# Mutating an antibody Fv against a sigma-70 region 2 domain

The target is an RNA polymerase sigma-70 region 2 domain-containing protein from Actinomycetes.

Target: MRGKDPGRLSARSNPTLKDRPMLMALAFRMVGSTHDAEDVVQETYARWYAMSPSARAGIKSATAWLVRVAGRICLDHLGSARVRREKYTGEWLP

Starting Fv: VH: QVQLQESGPGLVKPSETLSLTCTVSGGSNNWGKYYYGWIRQPPGKGLEWIGSIAYLGFTDYNPSLKSRVTISVDTSKNQFSLKMNSMTAADTAVYYCARERKPKGKKPEGFNNKPIEYWGQGTLVTVSS VL: QSALTQPPSVSGAPGQRVAISCTGSSATISDNNYVHWYQQLPRTAPKLLIYGNSKRASGVPDRFSGSQSGTSASLVITGLQPEDEADYFCQSLEVNSLAEVFGTGTKVTVL

A model of the two together, with the target as the first chain:
């Protein structure tokens, strides 16, 4: 479907791919399943490659950027109906 | 429903550290679902985001302030805090604590940056010269 | 050196239409992020007015609307009322630094 990887961007700037195991561990700790953690990590990299090359070049730390984005995606995931039950006992409902 | 209230000194000497605390009360508060932030507003001027903190200690800081700012959370006291080192007269402002809107849906698009839904009343911090 | 520029002030008579621009760059306003708007009444904290470019927060009258196009966003108030006199701020995410940025602010005066 989207058969075009962001390869024009450069597999050659791959220092960010070294972060994948750490991002998986962080995401798994937050979302509680390997499958969901993989989705978080995949979306995190999708957002990295969606930036223009000049915007990406301005980032001081790709690792810090990836961690922050993954955390925000995990937070969105935790707010979804799919995970509602794990916070049922601590949440006030009208 | 959720209420946020800043507390801390209203006067800080130059070069010293500002320490503010925000107490979160009322409503449902789930530290695992929200980002909590600090924003300031110099008198008669605009809003400046200082930083935010979320679950597991994920923090984002304004790059212009990052070297002297620390945000932390104490869930046992329903509080999060701001420390800002090396205060100067330029740091005189009303300081607000805040909570971002609860995320909804499963399909985040773009960066999915959330708005600030709840604001504290604000506390004026003056840096005496 | 704000990343989001707004006119310092706009004015209109009751019932008129005013528009507030929020001008950014590709790093601050694009199809890949959202613009939010806040209303700040005198001597009060800001409150959320418009989020996600165009959605009204709870309790906000439908005379407030927002839009985004290119690297700019706009807040429009139709049927201006005296209680709309306030400061208005846009906000977005700078995607390189992940910093939240506010616009320079616009004072709306009701004549």
């Amino acid at each position: 479907m989207r058969g075009k990887d962001p390869g024009r961007l450069s597999a050659r700037s791959n220092p960010t791919l070294k972060d994948r195991p750490m991002l998986m561990a962080l995401a798994f700790r937050m979302v509680g399943s390997t499958h969901d953690a993989e989705d978080v990590v995949q979306e995190t990299y999708a957002r990295w490659y969606a930036m223009s090359p000049s915007a990406r070049a301005g980032i001081k730390s790709a690792t810090a950027w990836l961690v922050r984005v993954a955390g925000r995606i995990c937070l969105d995931h935790l707010g979804s109906a799919r995970v509602r039950r794990e916070k049922y006992t601590g949440e006030w409902l009208p | 429903q959720v209420q946020l209230q800043e507390s801390g000194p209203g006067l800080v000497k130059p070069s010293e550290t500002l320490s503010l605390t925000c107490t979160v009360s009322g409503g449902s508060n789930n530290w695992g679902k929200y980002y909590y932030g600090w924003i300031r507003q110099p008198p008669g001027k605009g809003l400046e985001w200082i930083g935010s903190i979320a679950y597991l200690g994920f923090t984002d800081y304004n790059p212009s302030l990052k070297s002297r700012v620390t945000i932390s959370v104490d869930t046992s006291k329903n509080q999060f805090s701001l420390k800002m080192n090396s205060m100067t007269a330029a740091d005189t402002a009303v300081y607000y604590c805040a909570r971002e809107r609860k995320p909804k849906g499963k399909k985040p698009e773009g960066f999915n940056n959330k708005p600030i839904e709840y604001w504290g009343q604000g506390t004026l911090v003056t840096v005496s010269s | 050196q704000s990343a989001l520029t707004q006119p310092p002030s706009v004015s209109g008579a009751p019932g008129q239409r005013v528009a507030i621009s929020c001008t950014g760059s590709s790093a601050t306003i694009s199809d890949n992020n959202y613009v939010h708007w806040y209303q700040q009444l005198p001597r009060t904290a800001p409150k959320l007015l418009i989020y996600g470019n165009s959605k009204r927060a709870s309790g906000v009258p439908d005379r407030f609307s927002g839009s985004q196009s290119g690297t700019s966003a706009s807040l429009v108030i139709t049927g201006l009322q005296p209680e709309d006199e306030a400061d208005y701020f846009c906000q977005s995410l700078e995607v390189n630094s992940l910093a939240e940025v506010f616009g320079t602010g616009t004072k709306v005066t009701v004549l």

The site is largely helical, with hydrophobic residues (M30, M51, W65, V69, L75) set among charged ones (R47, R68, R72, D76). Antibody residues are prefixed HC (heavy chain) or LC (light chain) and numbered sequentially along each chain; unprefixed residues belong to the target.

All structures and binding effects here come from computation, not measurement. Each mutant is built on the best design so far, called the working design, and compared with it.

## HC Y35E, HC Y55V and HC P108M

The predicted effect of these mutations is weaker binding. HC Y35 in CDR-H1 lies against R72 and L75, HC P108 grazes E43, R47 and D76, and HC Y55 has no lasting contact. Losing aromatic surface may hurt, but the mutant cannot be placed reliably, so the cause is uncertain.

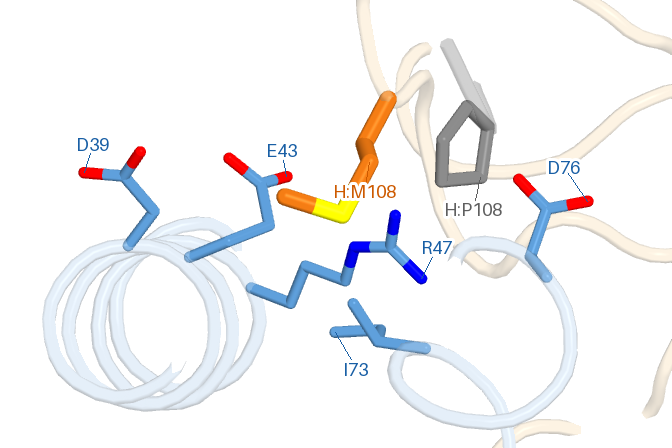
HC P108M near target E43, R47 and D76, with the old side chain gray, the new one orange and target residues blue. In every panel, a dashed line is a polar contact in that particular model; the text counts only contacts that most of the models share.

## HC Y34F, HC F111L and LC L98R

Carrying these mutations, the Fv is predicted to bind far worse. HC Y34 has no regular partner, but HC F111 in CDR-H3 covers R47, M51 and W65, while LC L98 in CDR-L3 covers W65, R68 and V69. No dependable pose emerges. A smaller side chain at W65 and a positive charge beside R68 are both plausible liabilities.

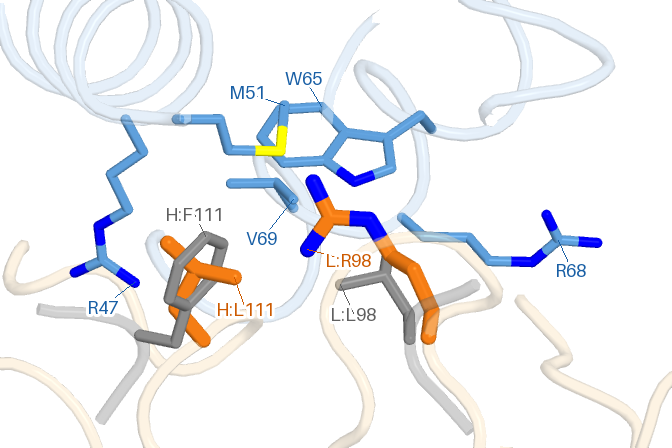
LC L98R and HC F111L laid onto the earlier pose, near R47, M51, W65, R68 and V69.

## HC F111Q

The computed effect of HC F111Q is detrimental. The mutant's placement is uncertain, but this lone mutation suggests that a polar amide substitutes poorly here for the ring against R47, M51 and W65.

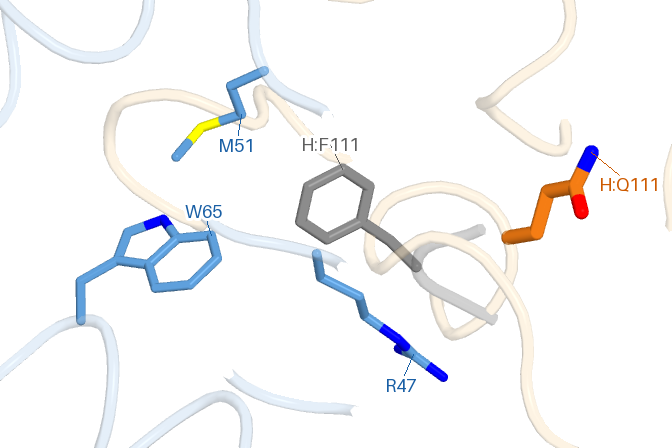
HC F111Q laid onto the earlier pose, beside R47, M51 and W65.

## HC G32V, HC K102E and HC F111L

In silico, this mutant's affinity declines. HC G32 only brushes L75 and L78, and HC K102 has no stable contact. Losing the HC F111 ring is again a suspect, though three simultaneous mutations and an unreliable pose prevent a verdict.

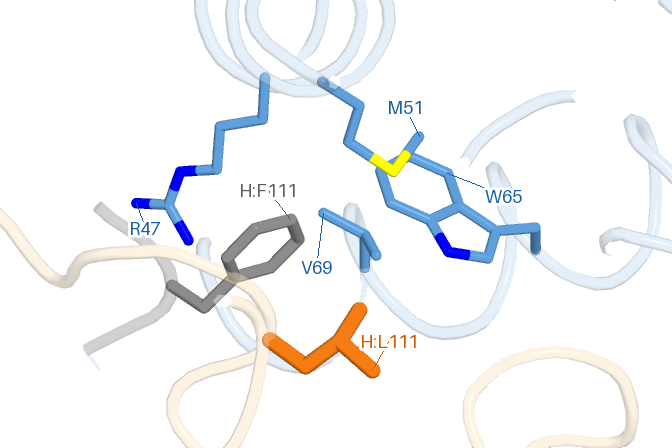
HC F111L with R47, M51, W65 and V69.

## HC G32E, HC D60N and HC G105R

These mutations are predicted to make binding much weaker. The two glycines scarcely meet the target, whereas HC D60 in CDR-H2 forms salt bridges with R68 and R72. Asparagine lacks the necessary charge, which could account for the loss, although the mutant has no trustworthy pose.

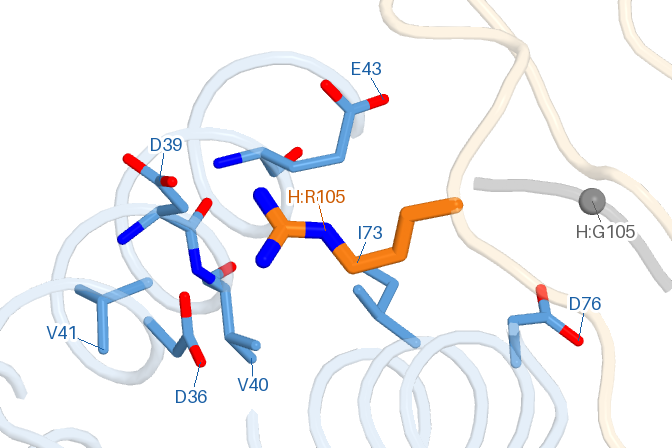
HC G105R laid onto the earlier pose, near D36, D39, E43 and D76.

## HC S28R, HC F58L and HC G110Y

With these mutations, the Fv is expected to bind like the working design. HC R28 finds no partner, and HC L58 keeps G71 but loses M30. HC Y110 retains the hydrogen bond to R47, which uses its backbone and so needs no particular side chain. The starting Fv remains the working design.

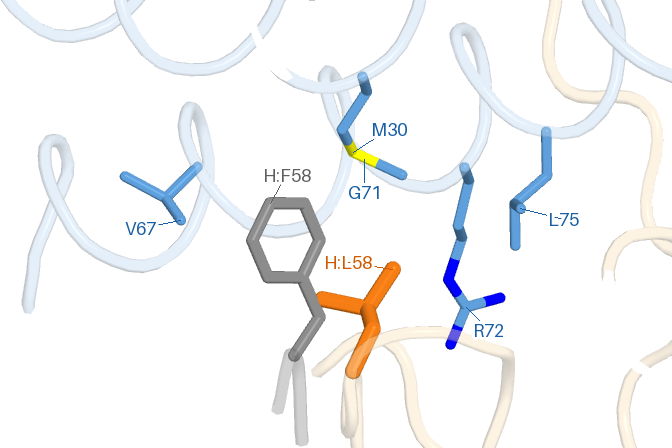
HC F58L among M30, G71, R72 and L75.

## HC K102E

The predicted effect of HC K102E is favorable. The CDR-H3 lysine had no lasting contact and the glutamate merely skims V83, so direct contacts do not explain the gain. The pose shifts: HC F58 reaches L75, LC S26 hydrogen-bonds to S52 and LC N32 meets A50, while HC L56 leaves M30 and HC P103 leaves D76. This becomes the working design.

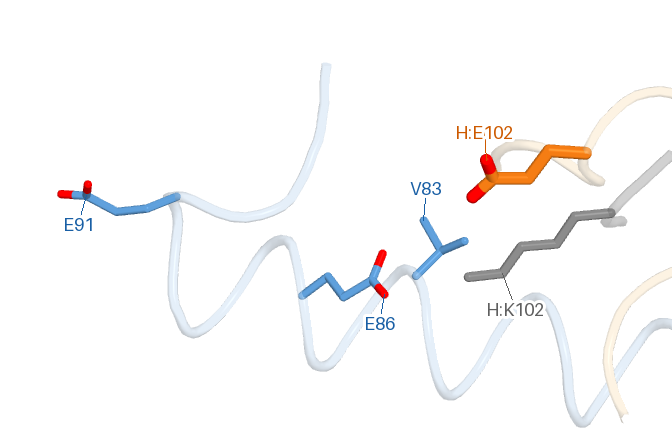
HC K102E near V83, E86 and E91.

## HC E109P, LC S26E and LC L98P

Modelled affinity falls for this mutant. It adopts a different pose, with HC 109 still unengaged. LC E26 loses the serine's hydrogen bonds to S52 and S54, and LC P98 trades V69 for A64. Either change could weaken the light chain's hold.

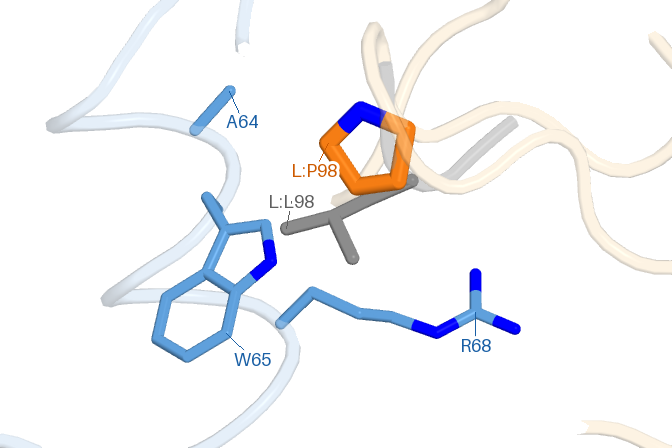
LC L98P beside A64, W65 and R68, with the old binder laid onto the new pose.

## HC G32V, HC Y35T and HC E109T

The computed result of these mutations is stronger binding. HC V32 lightly meets L78 and G79, HC T35 gives up the tyrosine's contact with L75, and HC T109 has no steady partner. As the pose shifts, HC Y55 settles against L75 and L78, and HC P103 regains D76. One tyrosine seems to take over from another on the leucine patch. All three mutations are carried forward.

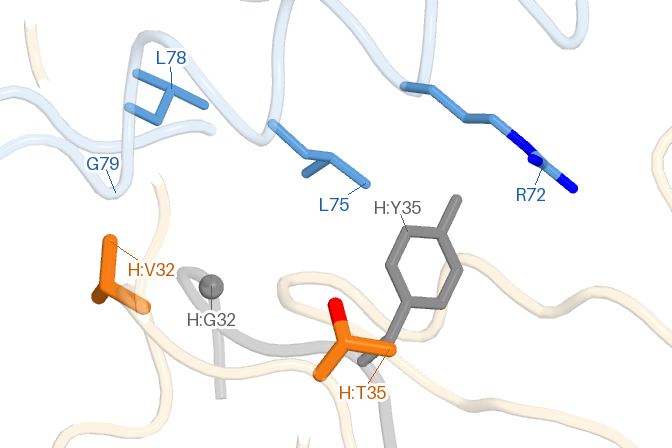
HC G32V and HC Y35T with R72, L75, L78 and G79.

## HC G110Q, HC E117G and LC S97T

Carrying these mutations, the Fv is predicted to bind better. HC Q110 and LC T97 preserve backbone hydrogen bonds to R47 and R68, respectively, and HC 117 stays out of contact. The gain may come indirectly, as HC T109 moves onto A46 and A50, although HC P103 leaves D76 and G79. The three mutations join the working design together.

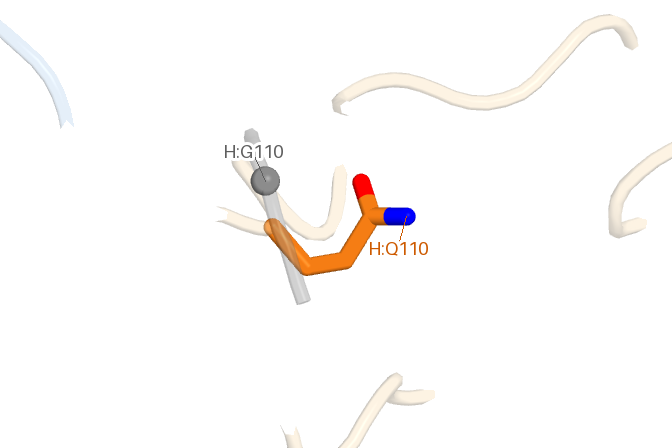
HC G110Q, with no target residue near enough to draw.

## HC K33L

The computed effect of HC K33L is unfavorable. Leucine rests against G79 and V83, which the CDR-H1 lysine only grazed, but the pose shifts and HC T109 loses A46. Added hydrophobic contact may not repay a disturbance elsewhere.

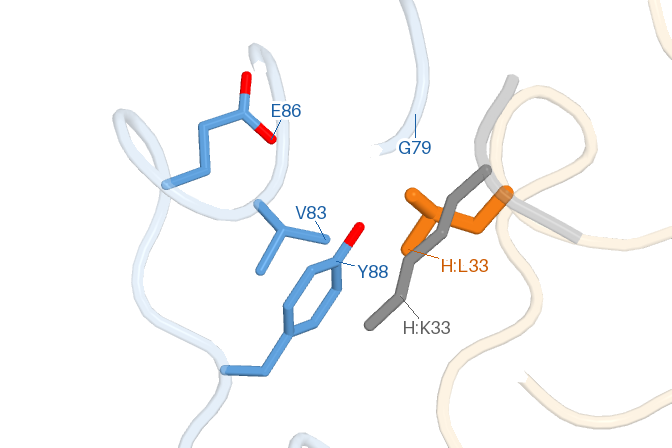
HC K33L near G79, V83, E86 and Y88.

## HC Y55I, HC D60E and LC L98Y

In silico, this mutant's affinity drops sharply. It removes the ring covering L75 and L78, lengthens the acid bridging R68 and R72, and enlarges the leucine at W65 and V69. Any of these could spoil the fit, and no reliable pose is available to distinguish them.

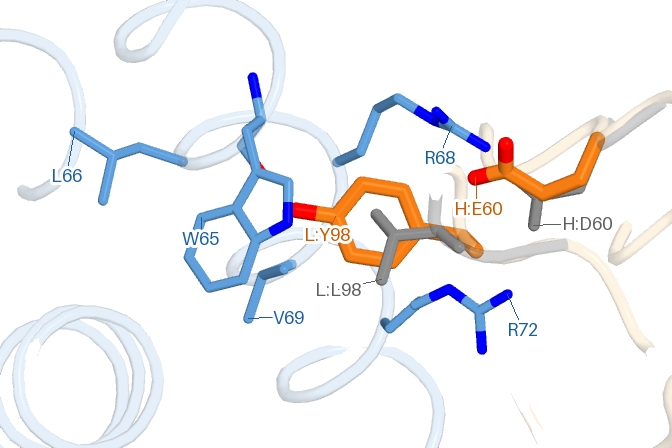
LC L98Y and HC D60E laid onto the earlier pose, near W65, R68, V69 and R72.

## HC A54L

HC A54L is expected to weaken binding. This CDR-H2 position goes from slight to full contact with L75, but HC T109 loses A46 and A50, and HC P108 loses a backbone hydrogen bond to R47. The extra bulk appears to displace the Fv.

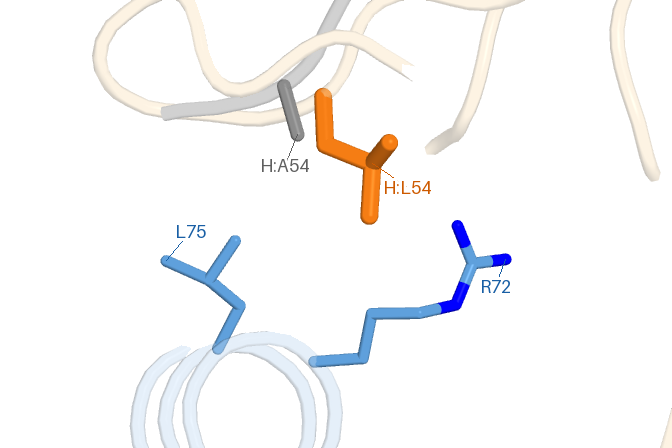
HC A54L beside R72 and L75.

## HC Q110W, HC F111W and LC V95I

With these mutations, the Fv is expected to bind worse. HC W110 spreads over A46, R47 and A50, HC W111 adds V69 and R72, and LC I95 keeps the valine's contacts with M51 and W65. However, HC F58 loses M30, HC P108 loses R47 and HC T109 loses A46. The larger rings may crowd out existing interactions.

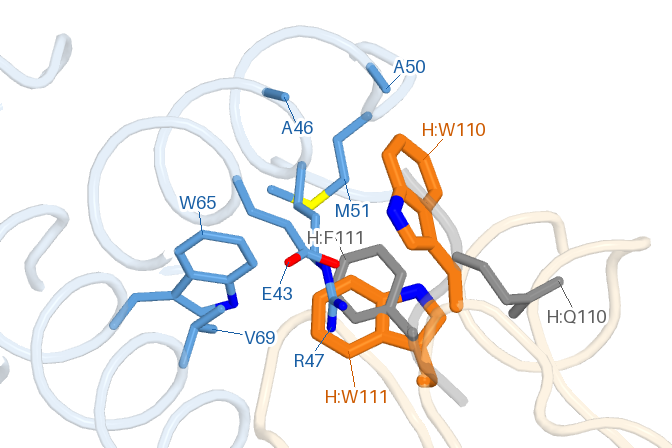
HC F111W and HC Q110W with A46, R47, A50, W65 and V69.

## HC T109Y

The predicted effect of HC T109Y is detrimental. Tyrosine lies against E43 instead of A46 and A50, and the hydrogen bond from HC P108 to R47 disappears. A compact side chain probably fits the two alanines better.

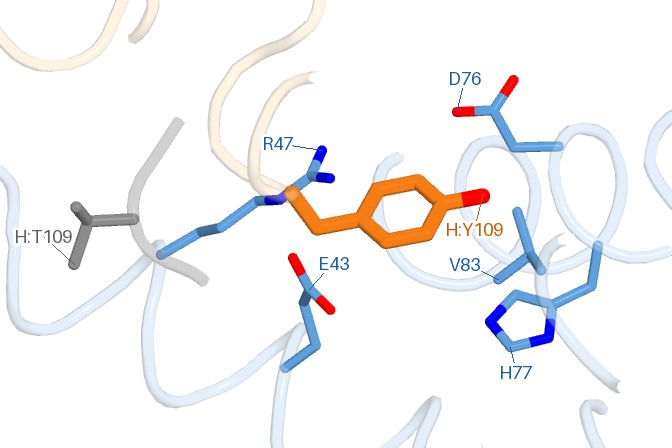
HC T109Y near E43, R47 and D76, with the old binder laid onto the new pose.

## HC K104P, HC F111Q and LC A27F

Modelled affinity for this mutant is on par with the working design. HC 104 remains unengaged. HC Q111 loses W65 but hydrogen-bonds with R47, while LC F27 extends the alanine's contact from A55 to S54. These gains may offset the losses, which include contacts of HC P108, HC T109 and LC S26. The mutations are not kept.

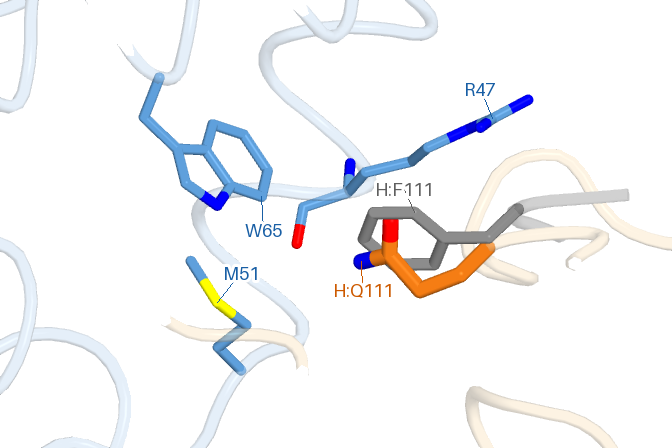
HC F111Q with R47, M51 and W65.

## HC G26A, HC S28A and HC K104L

These mutations are predicted to leave binding neither stronger nor weaker. None of the positions holds a lasting target contact before or after, consistent with that result. The working design is unchanged.

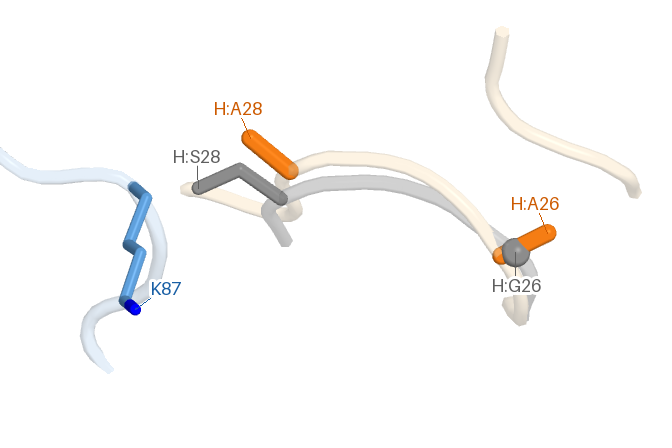
HC S28A and HC G26A near K87, with the old binder laid onto the new pose.

## HC G27I, LC A27I and LC L98Q

Carrying these mutations, the Fv is predicted to bind far worse. HC G27 has no regular partner, and LC A27 rests on A55. Replacing LC L98 with a polar residue at W65 and V69 is a plausible cause, but it is not isolated and the pose is unresolved.

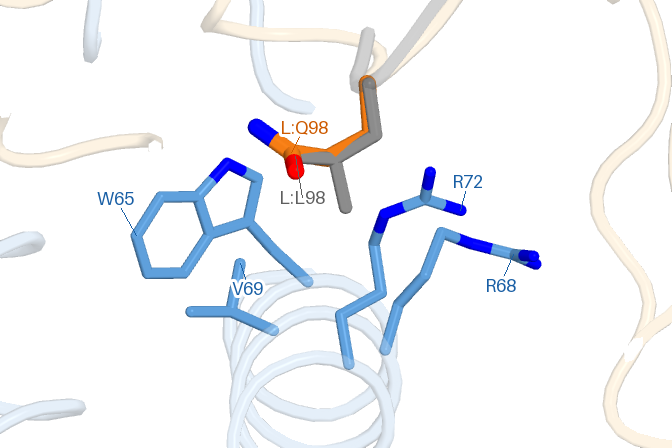
LC L98Q with W65, R68, V69 and R72.

## The final design

The best design combines HC G32V, HC Y35T, HC K102E, HC E109T, HC G110Q, HC E117G and LC S97T. It is predicted to bind far better than the starting Fv, with a confidently modelled interface.

Final Fv: VH: QVQLQESGPGLVKPSETLSLTCTVSGGSNNWVKYTYGWIRQPPGKGLEWIGSIAYLGFTDYNPSLKSRVTISVDTSKNQFSLKMNSMTAADTAVYYCAREREPKGKKPTQFNNKPIGYWGQGTLVTVSS VL: QSALTQPPSVSGAPGQRVAISCTGSSATISDNNYVHWYQQLPRTAPKLLIYGNSKRASGVPDRFSGSQSGTSASLVITGLQPEDEADYFCQSLEVNTLAEVFGTGTKVTVL

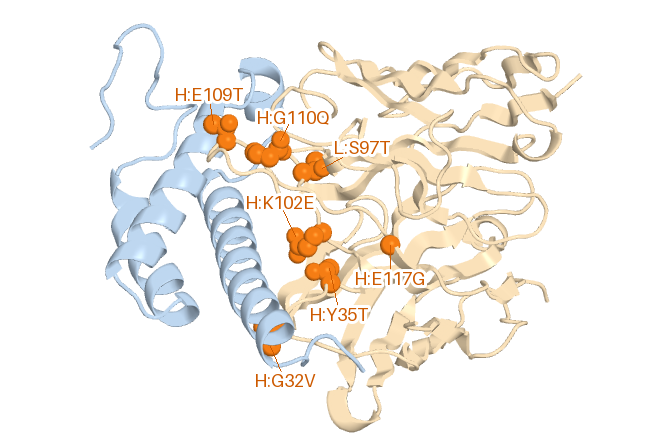
The final complex, with the target pale blue, the Fv pale orange and mutated side chains as orange spheres.

## What this target wants

The predictions favor hydrophobic cover for two patches. Around W65, use leucine at LC 98 and phenylalanine at HC 111, with LC V95 against M51. Every mutant replacing LC L98 fares worse, though always with other mutations present; HC F111Q is unfavorable alone but tolerated in one later combination. At L75 and L78, the favored cover is the rings of HC Y55 and HC F58, assisted by HC V32.

The preferred charges are aspartate at HC 60 for R68 and R72, lysine at HC 114 for D76, and glutamate at HC 102, whose benefit lacks a clear contact explanation. A compact threonine at HC 109 suits A46 and A50. Backbone hydrogen bonds from CDR-H3 to R47 and from CDR-L3 to W65, R68 and R72 complete the interface, along with those from LC S26 to S52 and S54.

The predictions argue against leucine at HC 33 or HC 54 and tyrosine at HC 109. Each makes a new local contact while costing established ones, so judge a mutation by the whole interface.